# Antibody Fv substitutions at the FlgD interface

The binder, an antibody Fv, covers a patch of strands and connecting loops on the flagellar basal-body rod modification protein FlgD from Sphingomonas. All structures and outcomes here are computed, and none has been tested experimentally.

Target sequence: MQYSQVEQSIQQTGVLRNMLDKLSSDDLTSAGQLIGKTAEFDSSVSGFSDDNPAEWRWTFGAKPTTLEAEVLDSAGQVVARAQVTADSSGTFTWDGALAAGGKAKEGTYVLRLTAKAADGSTIPANLTSVGKVQEVVSREGELWAGIGGVALPLAKLTRVAA

Starting design: VH: EVQLQQSGAELVRPGASVKLSCTASGFTYDDYSAHWVKQRPEQGLEWIGRILLENGSTRYAPKFQDKATITADTSSNTAYLQLSSLTSEDTAVYYCTRVGESLFHDNVYWGQGTTLTVSS VL: DIQMTQTTSSLSASLGDRVTISCRASQDILGQLNWYQQKPDGTVKLLIYYTSKLQSGVPSRFSGSGSGTDYSLTISNLEQEDIATYFCQQDLGKHSTFGGGTKLEIK

Co-folded model of the target and the binder:
Amino acid sequence: MQYSQVEQSIQQTGVLRNMLDKLSSDDLTSAGQLIGKTAEFDSSVSGFSDDNPAEWRWTFGAKPTTLEAEVLDSAGQVVARAQVTADSSGTFTWDGALAAGGKAKEGTYVLRLTAKAADGSTIPANLTSVGKVQEVVSREGELWAGIGGVALPLAKLTRVAA
Amino acid sequence: EVQLQQSGAELVRPGASVKLSCTASGFTYDDYSAHWVKQRPEQGLEWIGRILLENGSTRYAPKFQDKATITADTSSNTAYLQLSSLTSEDTAVYYCTRVGESLFHDNVYWGQGTTLTVSS
Amino acid sequence: DIQMTQTTSSLSASLGDRVTISCRASQDILGQLNWYQQKPDGTVKLLIYYTSKLQSGVPSRFSGSGSGTDYSLTISNLEQEDIATYFCQQDLGKHSTFGGGTKLEIK
Repeated sequence: MQYSQVEQSIQQTGVLRNMLDKLSSDDLTSAGQLIGKTAEFDSSVSGFSDDNPAEWRWTFGAKPTTLEAEVLDSAGQVVARAQVTADSSGTFTWDGALAAGGKAKEGTYVLRLTAKAADGSTIPANLTSVGKVQEVVSREGELWAGIGGVALPLAKLTRVAA
Repeated sequence: EVQLQQSGAELVRPGASVKLSCTASGFTYDDYSAHWVKQRPEQGLEWIGRILLENGSTRYAPKFQDKATITADTSSNTAYLQLSSLTSEDTAVYYCTRVGESLFHDNVYWGQGTTLTVSS
Repeated sequence: DIQMTQTTSSLSASLGDRVTISCRASQDILGQLNWYQQKPDGTVKLLIYYTSKLQSGVPSRFSGSGSGTDYSLTISNLEQEDIATYFCQQDLGKHSTFGGGTKLEIK
């Protein structure tokens, strides 16, 4: 069991490195292989639209005692809060429901996680933005993946799954 | 709302160096790159280069490769443009821009511009 | 580098007119074309990104179109506040470049 999971992780990392090596050549045709796949980016930024909820995945190095999730808009205002199970990993999907009522406008949103240990100290999160790749574009020689009506740089890509 | 405040006008002599600044406020999450753009009087816009705020990686237009140095101080949310060996051709308004991590939405912001005059 | 050309440097039109500003790239830029407005006071803002997508807060009378090497910005029902210089920009290449600008004046 443990060897199998480690072996799968190594294989996934190798595939991702090979894809990133190809994409560093500015080849949009090769990047088209990402379209339709679910990707994760080393970023707290996710896109929201009516057809695409914002989605994040997170992990902690230690299990927190308390965990609070806040969704921030582009001006830095908290527009939603969620109670999340205080586990060492999880996912958070936001359908645009505002704390003030109504639905959020389409755009970029940030997830802020505040996790505390039993002694009150803060536990830093490893946070990724998750989405299905809808297109790949170039911007000033860098490749970007369009997910959820936003685009994130491929340099931040950490995981690809079918 | 994101706001970019650039440093004040500069009057400098040929051969000197100058360092212009651009401080951002209102970003909370998606401040990805800082760019500098030159506009000579009665002329168009020229892209000088950009810095990626995460890792300090820079890229310059060939015309500016030996003229400009772009740096950033993430603790103060400030990007800098240093111009060296100034000549009269460097007299221009210099704009900073900030580009967010999202490509398809409200993600490009412009500063007010800084006037540089190179005169003997 | 990719060169951007706006052949019309100055354009006069009447209030209420429909105005089209053209921009050509020296090679296919795959729709990576933005339009900026520079007001007479020097203030610059993004109008259109990725050929045709309207920036938030920009009036719907602005629109963009094009593909390959040929792009245009259209202003329907011209208003006094549209007095400005309009620049196209490509951001596909490793070095971003701008067109020379088209100055719009109202008769």

Binder residues are marked HC (heavy chain) or LC (light chain), and unmarked residues belong to FlgD. Numbering is sequential along each chain. Each step is made on, and compared with, the template, meaning the best design so far.

## Step 1: HC Y29F and HC N107H

With HC Y29F and HC N107H, predicted binding is about the same, and the template stays. In CDR-H1, HC F29 keeps V110 but trades V45 and S74 for L72. In CDR-H3, HC N107 only grazes R139, whereas the histidine rests against T108. The packing shifts without evident gain.

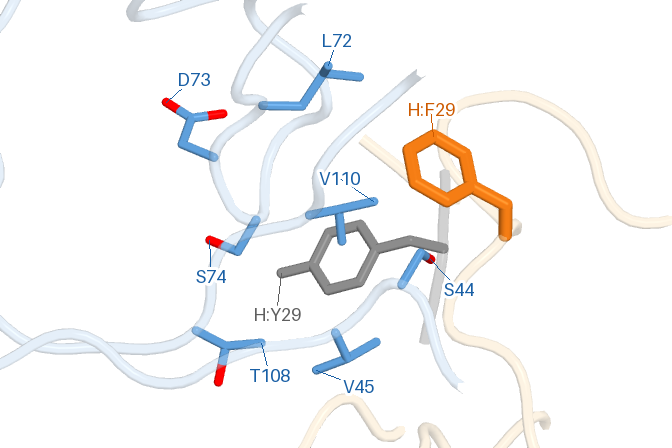
HC Y29F near V45, L72, S74 and V110, with the old side chain gray, the new one orange and target residues blue. Each close-up shows one of several predicted models, with close polar atoms joined by dashes; a bond that most other predictions lack is treated as absent in the text.

## Step 2: HC G100E

HC G100E comes out far behind in the prediction. The CDR-H3 glycine lies at the edge of R139 and W144, and the glutamate variant cannot be placed reliably on the target. The loop may need glycine's small size or backbone freedom here.

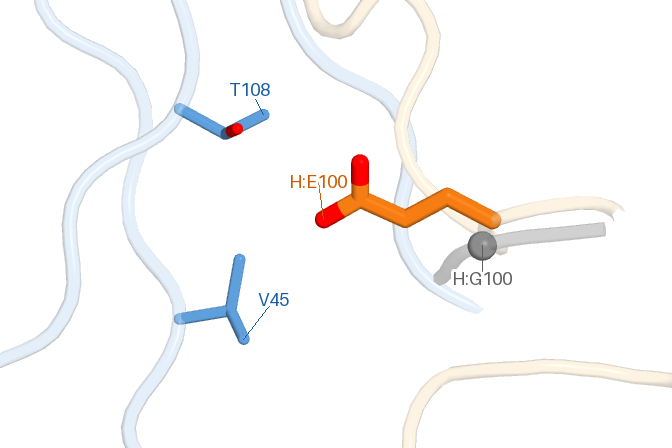
HC G100E laid onto the template's pose, with V45 and T108.

## Step 3: HC L103I and LC S96L

HC L103I with LC S96L finishes level by the score, so neither is kept. The isoleucine, branched nearer the backbone, retains V137 and A151 but loses leucine's contacts with R139 and W144. LC L96 in CDR-L3 adds packing against E140. Gains and losses may offset each other.

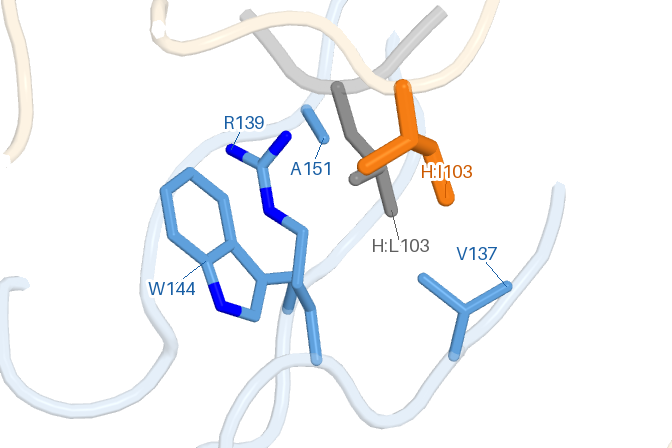
HC L103I with V137, R139, W144 and A151.

## Step 4: HC Y29F

HC Y29F alone leaves predicted binding essentially unchanged and is not adopted. The ring still lies against V45, S74 and V110, and also reaches T108. The tyrosine hydroxyl therefore seems dispensable on this partly hydrophobic patch.

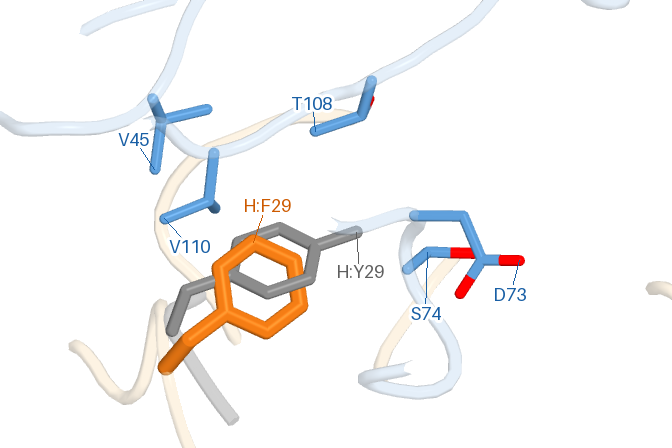
HC Y29F with V45, S74, T108 and V110.

## Step 5: HC S102G

HC S102G makes predicted binding stronger and becomes the template. The CDR-H3 serine only brushes T108, V150 and A151, while the glycine forms a main-chain hydrogen bond with A151. The pose shifts, bringing HC F27 against S74, A75 and G76, although HC H105 loses its bond to G149. Removing the side chain probably lets the loop settle against the target strands.

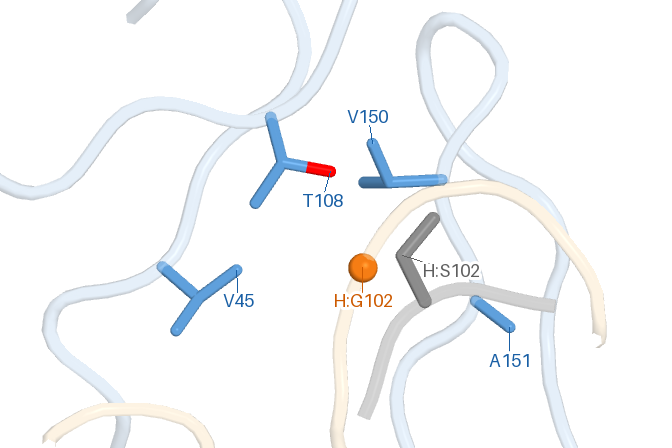
HC S102G with T108, V150 and A151.

## Step 6: HC E101N

HC E101N is inferior by the score. The CDR-H3 glutamate hydrogen-bonds to S43, forms a salt bridge with K156 and lies along V45, L152 and P153. In a shifted pose, the asparagine offers only a main-chain bond to A151. It is likely too short to span this site.

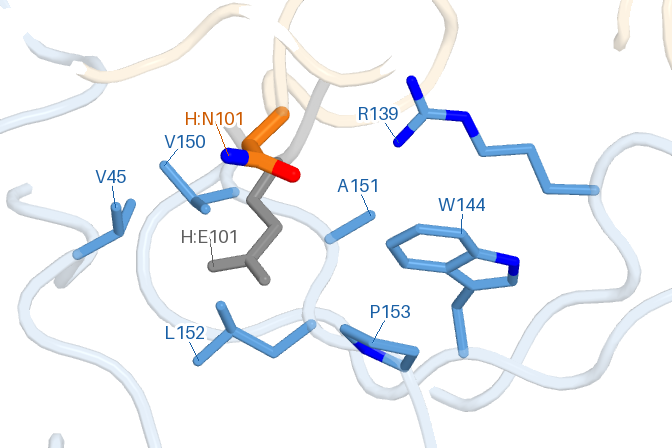
HC E101N with V45, A151, L152 and P153.

## Step 7: HC Y29F and LC D91N

Combining HC Y29F with LC D91N makes predicted binding much weaker. HC F29 adds S74 and T108 to its V110 contact. In CDR-L3, LC N91 keeps the main-chain bond to E140 and removes a like-charge pairing with it, but no longer packs against R139 or E140. Losing the acid beside R139 is the likelier cause, since HC Y29F was neutral on the earlier template.

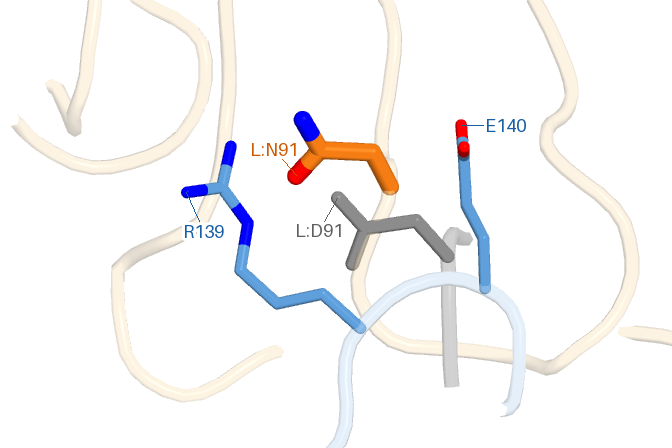
LC D91N with R139 and E140.

## Step 8: HC Y29F and HC F104Y

The pair HC Y29F and HC F104Y falls behind in the prediction. HC position 29 touches V110 either way. In CDR-H3, HC Y104 keeps V137 and A151 but exchanges G146 for E135, and HC E101 loses its packing on K156. The added hydroxyl may suit this mostly nonpolar spot poorly, though it is not tested alone.

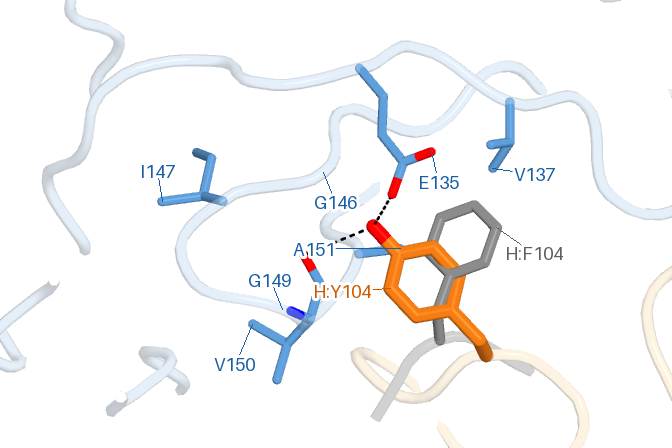
HC F104Y with E135, V137, G146 and A151.

## Step 9: HC G100E

On the current template, HC G100E is far inferior by the score. Glycine and glutamate alike merely skim W144, so local contacts do not explain the drop. HC Y32 loses K156 and HC R59 loses its bond to G141, which may reflect a disturbance spreading from the loop.

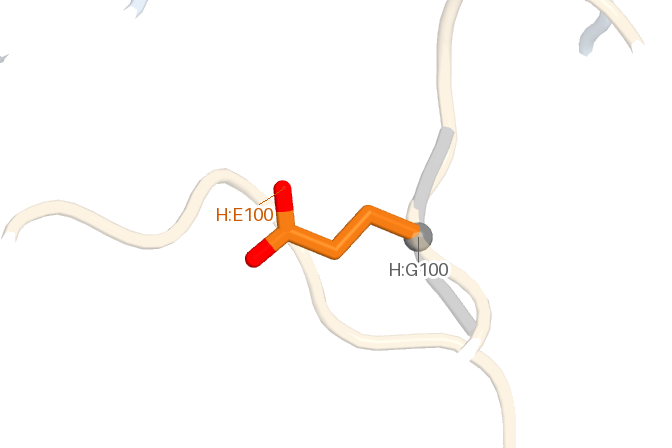
Close-up of HC G100E, with no target residue near enough to draw.

## Step 10: HC L52D

Predicted binding is weaker with HC L52D. The CDR-H2 leucine has only marginal contact with E142, and the aspartate finds no lasting partner. HC Y32 also loses K156. An unpaired negative charge near E142 is plausibly a cost.

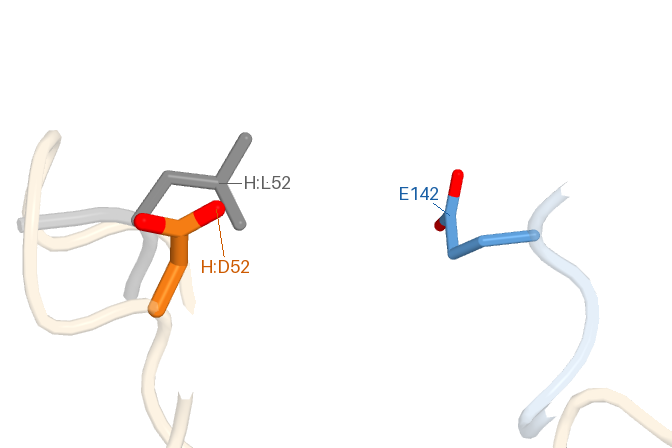
HC L52D with E142.

## Step 11: HC Y32G and HC N107D

HC Y32G together with HC N107D lands far behind in the prediction. The CDR-H1 tyrosine lies against W144, P153 and K156, while HC N107 has no regular contact. The variant has no dependable pose. Losing the ring is a plausible cause, but the new charge could contribute.

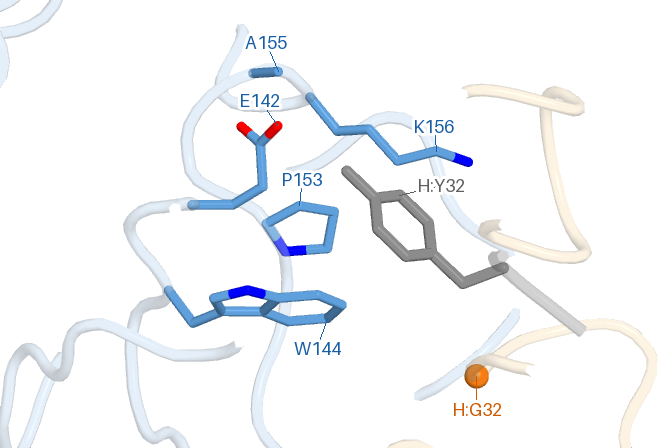
HC Y32G with W144, P153 and K156.

## Step 12: HC L52D and HC E101Y

HC L52D with HC E101Y is superior by the score, and both enter the template. HC Y101 packs against V45 and L152 and hydrogen-bonds to K156, giving up the glutamate's salt bridge and its bond to S43. In the shifted pose, HC D52 pairs with K156, HC E54 bonds to S43, and HC D30 meets S74 and T108.

CDR-H2 thus takes up the glutamate's polar roles. Because HC L52D alone fell behind, the aspartate apparently needs this rearrangement. HC E101Y is not tested separately.

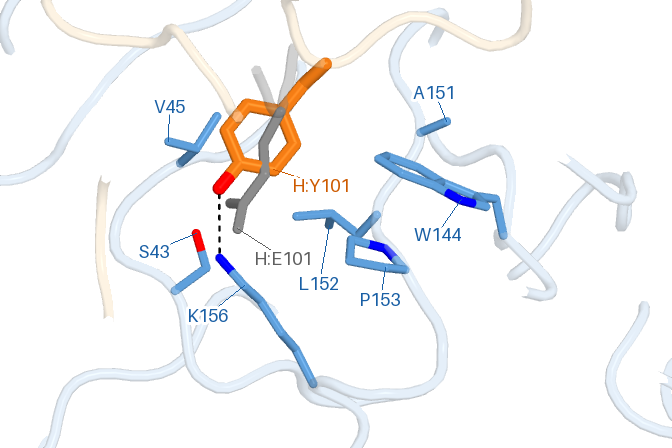
HC E101Y with S43, V45, L152, P153 and K156.

## Step 13: HC D52S and HC G102N

With HC D52S and HC G102N, predicted binding is far weaker. The serine loses the K156 salt bridge. HC G102 bonds to R139 through its backbone in this template, whereas the asparagine only grazes R139 and G149. HC E54 also lets go of S43 and S44, and new bonds from HC S33 and HC H35 to E140 do not compensate. Either substitution could be responsible.

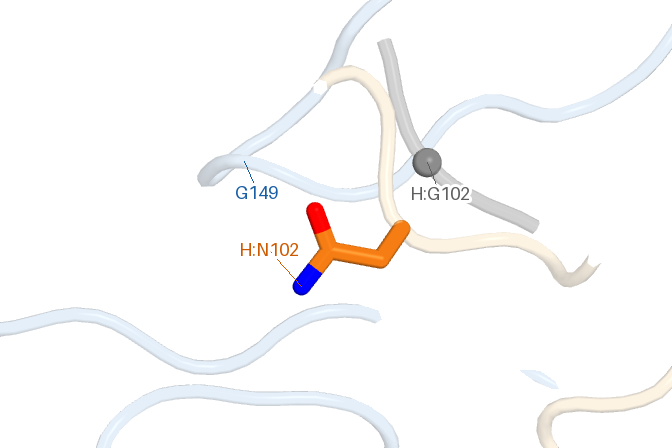
HC G102N near G149, with the template laid onto the new pose.

## Step 14: HC Y32R

HC Y32R comes out behind in the prediction. The arginine keeps W144 and gains a salt bridge with E140, but loses P153 and brings positive charge close to R139. An aromatic ring seems the better match for the tryptophan and proline.

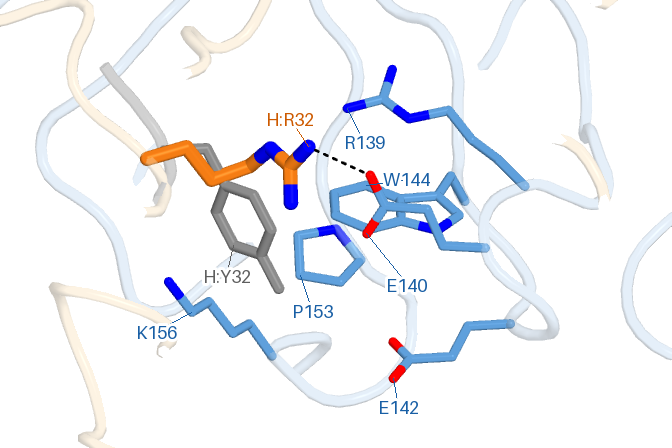
HC Y32R with R139, E140, W144 and P153.

## Step 15: HC G102S

Restoring serine with HC G102S makes predicted binding weaker. The backbone bond to R139 survives and HC Y32 gains contacts, but HC R59 loses E140 and E142, and LC D91 loses its bond to E140. Even a small side chain here appears to unsettle the hold on that target loop.

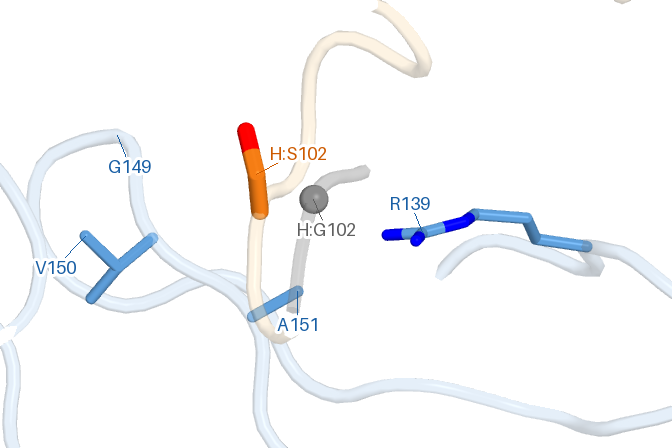
HC G102S with R139, G149, V150 and A151.

## Step 16: HC D52Y and HC G100W

The combination of HC D52Y and HC G100W is far inferior by the score. The tyrosine gives up the K156 salt bridge for glancing contact with E142 and W144. The tryptophan finds no steady partner, where glycine just reached R139. The pose moves, and HC D31 picks up S43 and K156, but HC Y32 leaves W144. Both bulky side chains may contribute.

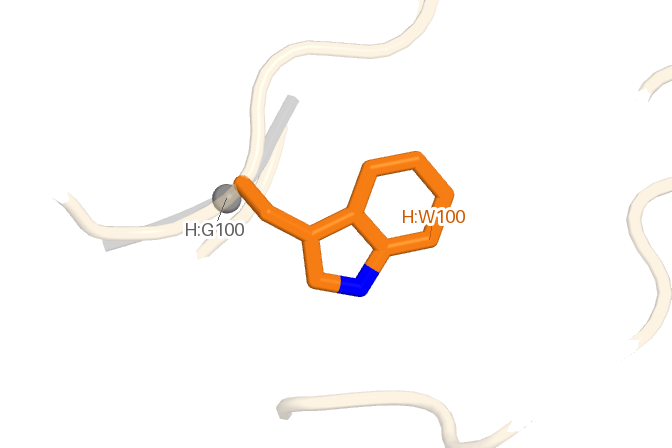
Close-up of HC G100W, with no target residue in drawing range.

## Step 17: HC H105Y and LC H95F

HC H105Y with LC H95F comes out ahead in the prediction, and both are kept. In CDR-H3, the histidine hardly reaches R139 and E140, while the larger tyrosine ring packs against both. LC position 95 in CDR-L3 has no steady target contact before or after. The tyrosine is the visible explanation, but an indirect effect of LC F95 cannot be excluded.

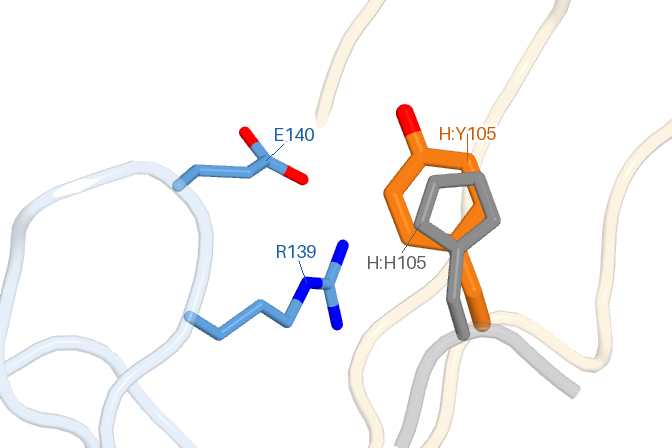
HC H105Y with R139 and E140.

## The resulting design

The best design carries HC L52D, HC E101Y, HC S102G, HC H105Y and LC H95F. Its predicted binding is far stronger than that of the starting design, and its interface is modelled with confidence.

Final design: VH: EVQLQQSGAELVRPGASVKLSCTASGFTYDDYSAHWVKQRPEQGLEWIGRIDLENGSTRYAPKFQDKATITADTSSNTAYLQLSSLTSEDTAVYYCTRVGYGLFYDNVYWGQGTTLTVSS VL: DIQMTQTTSSLSASLGDRVTISCRASQDILGQLNWYQQKPDGTVKLLIYYTSKLQSGVPSRFSGSGSGTDYSLTISNLEQEDIATYFCQQDLGKFSTFGGGTKLEIK

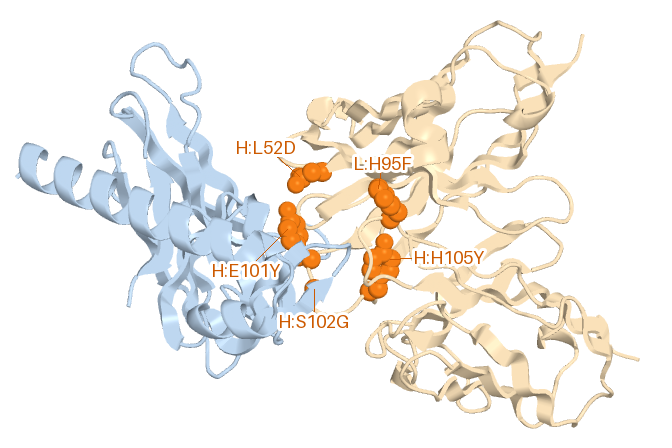
The whole final complex, with the target pale blue, the binder pale orange and the side chains that differ from the start as orange spheres.

## What FlgD wants from a binder

The predictions favor glycine at HC 100 and HC 102, whose backbones both bond to R139 in the final model. Around them, larger side chains cover the target: HC Y101 on V45, L152 and P153, HC L103 on V137 and A151, and HC Y105 on R139 and E140. CDR-H1 supplies HC Y32 against W144 and P153, and either tyrosine or phenylalanine at HC 29 against V110.

The favored charges are complementary. HC D52 and HC E54 pair with K156, the former only in the company of HC Y101, while HC R50 and HC R59 pair with E142. LC residues 91 to 93 hold the backbone of E140 and G141, and aspartate appears preferable at LC 91.

The predictions argue against adding side chains at HC 100 or HC 102, shortening HC 101 to asparagine, removing the ring at HC 32, and placing an acid at HC 52 without a partner in reach.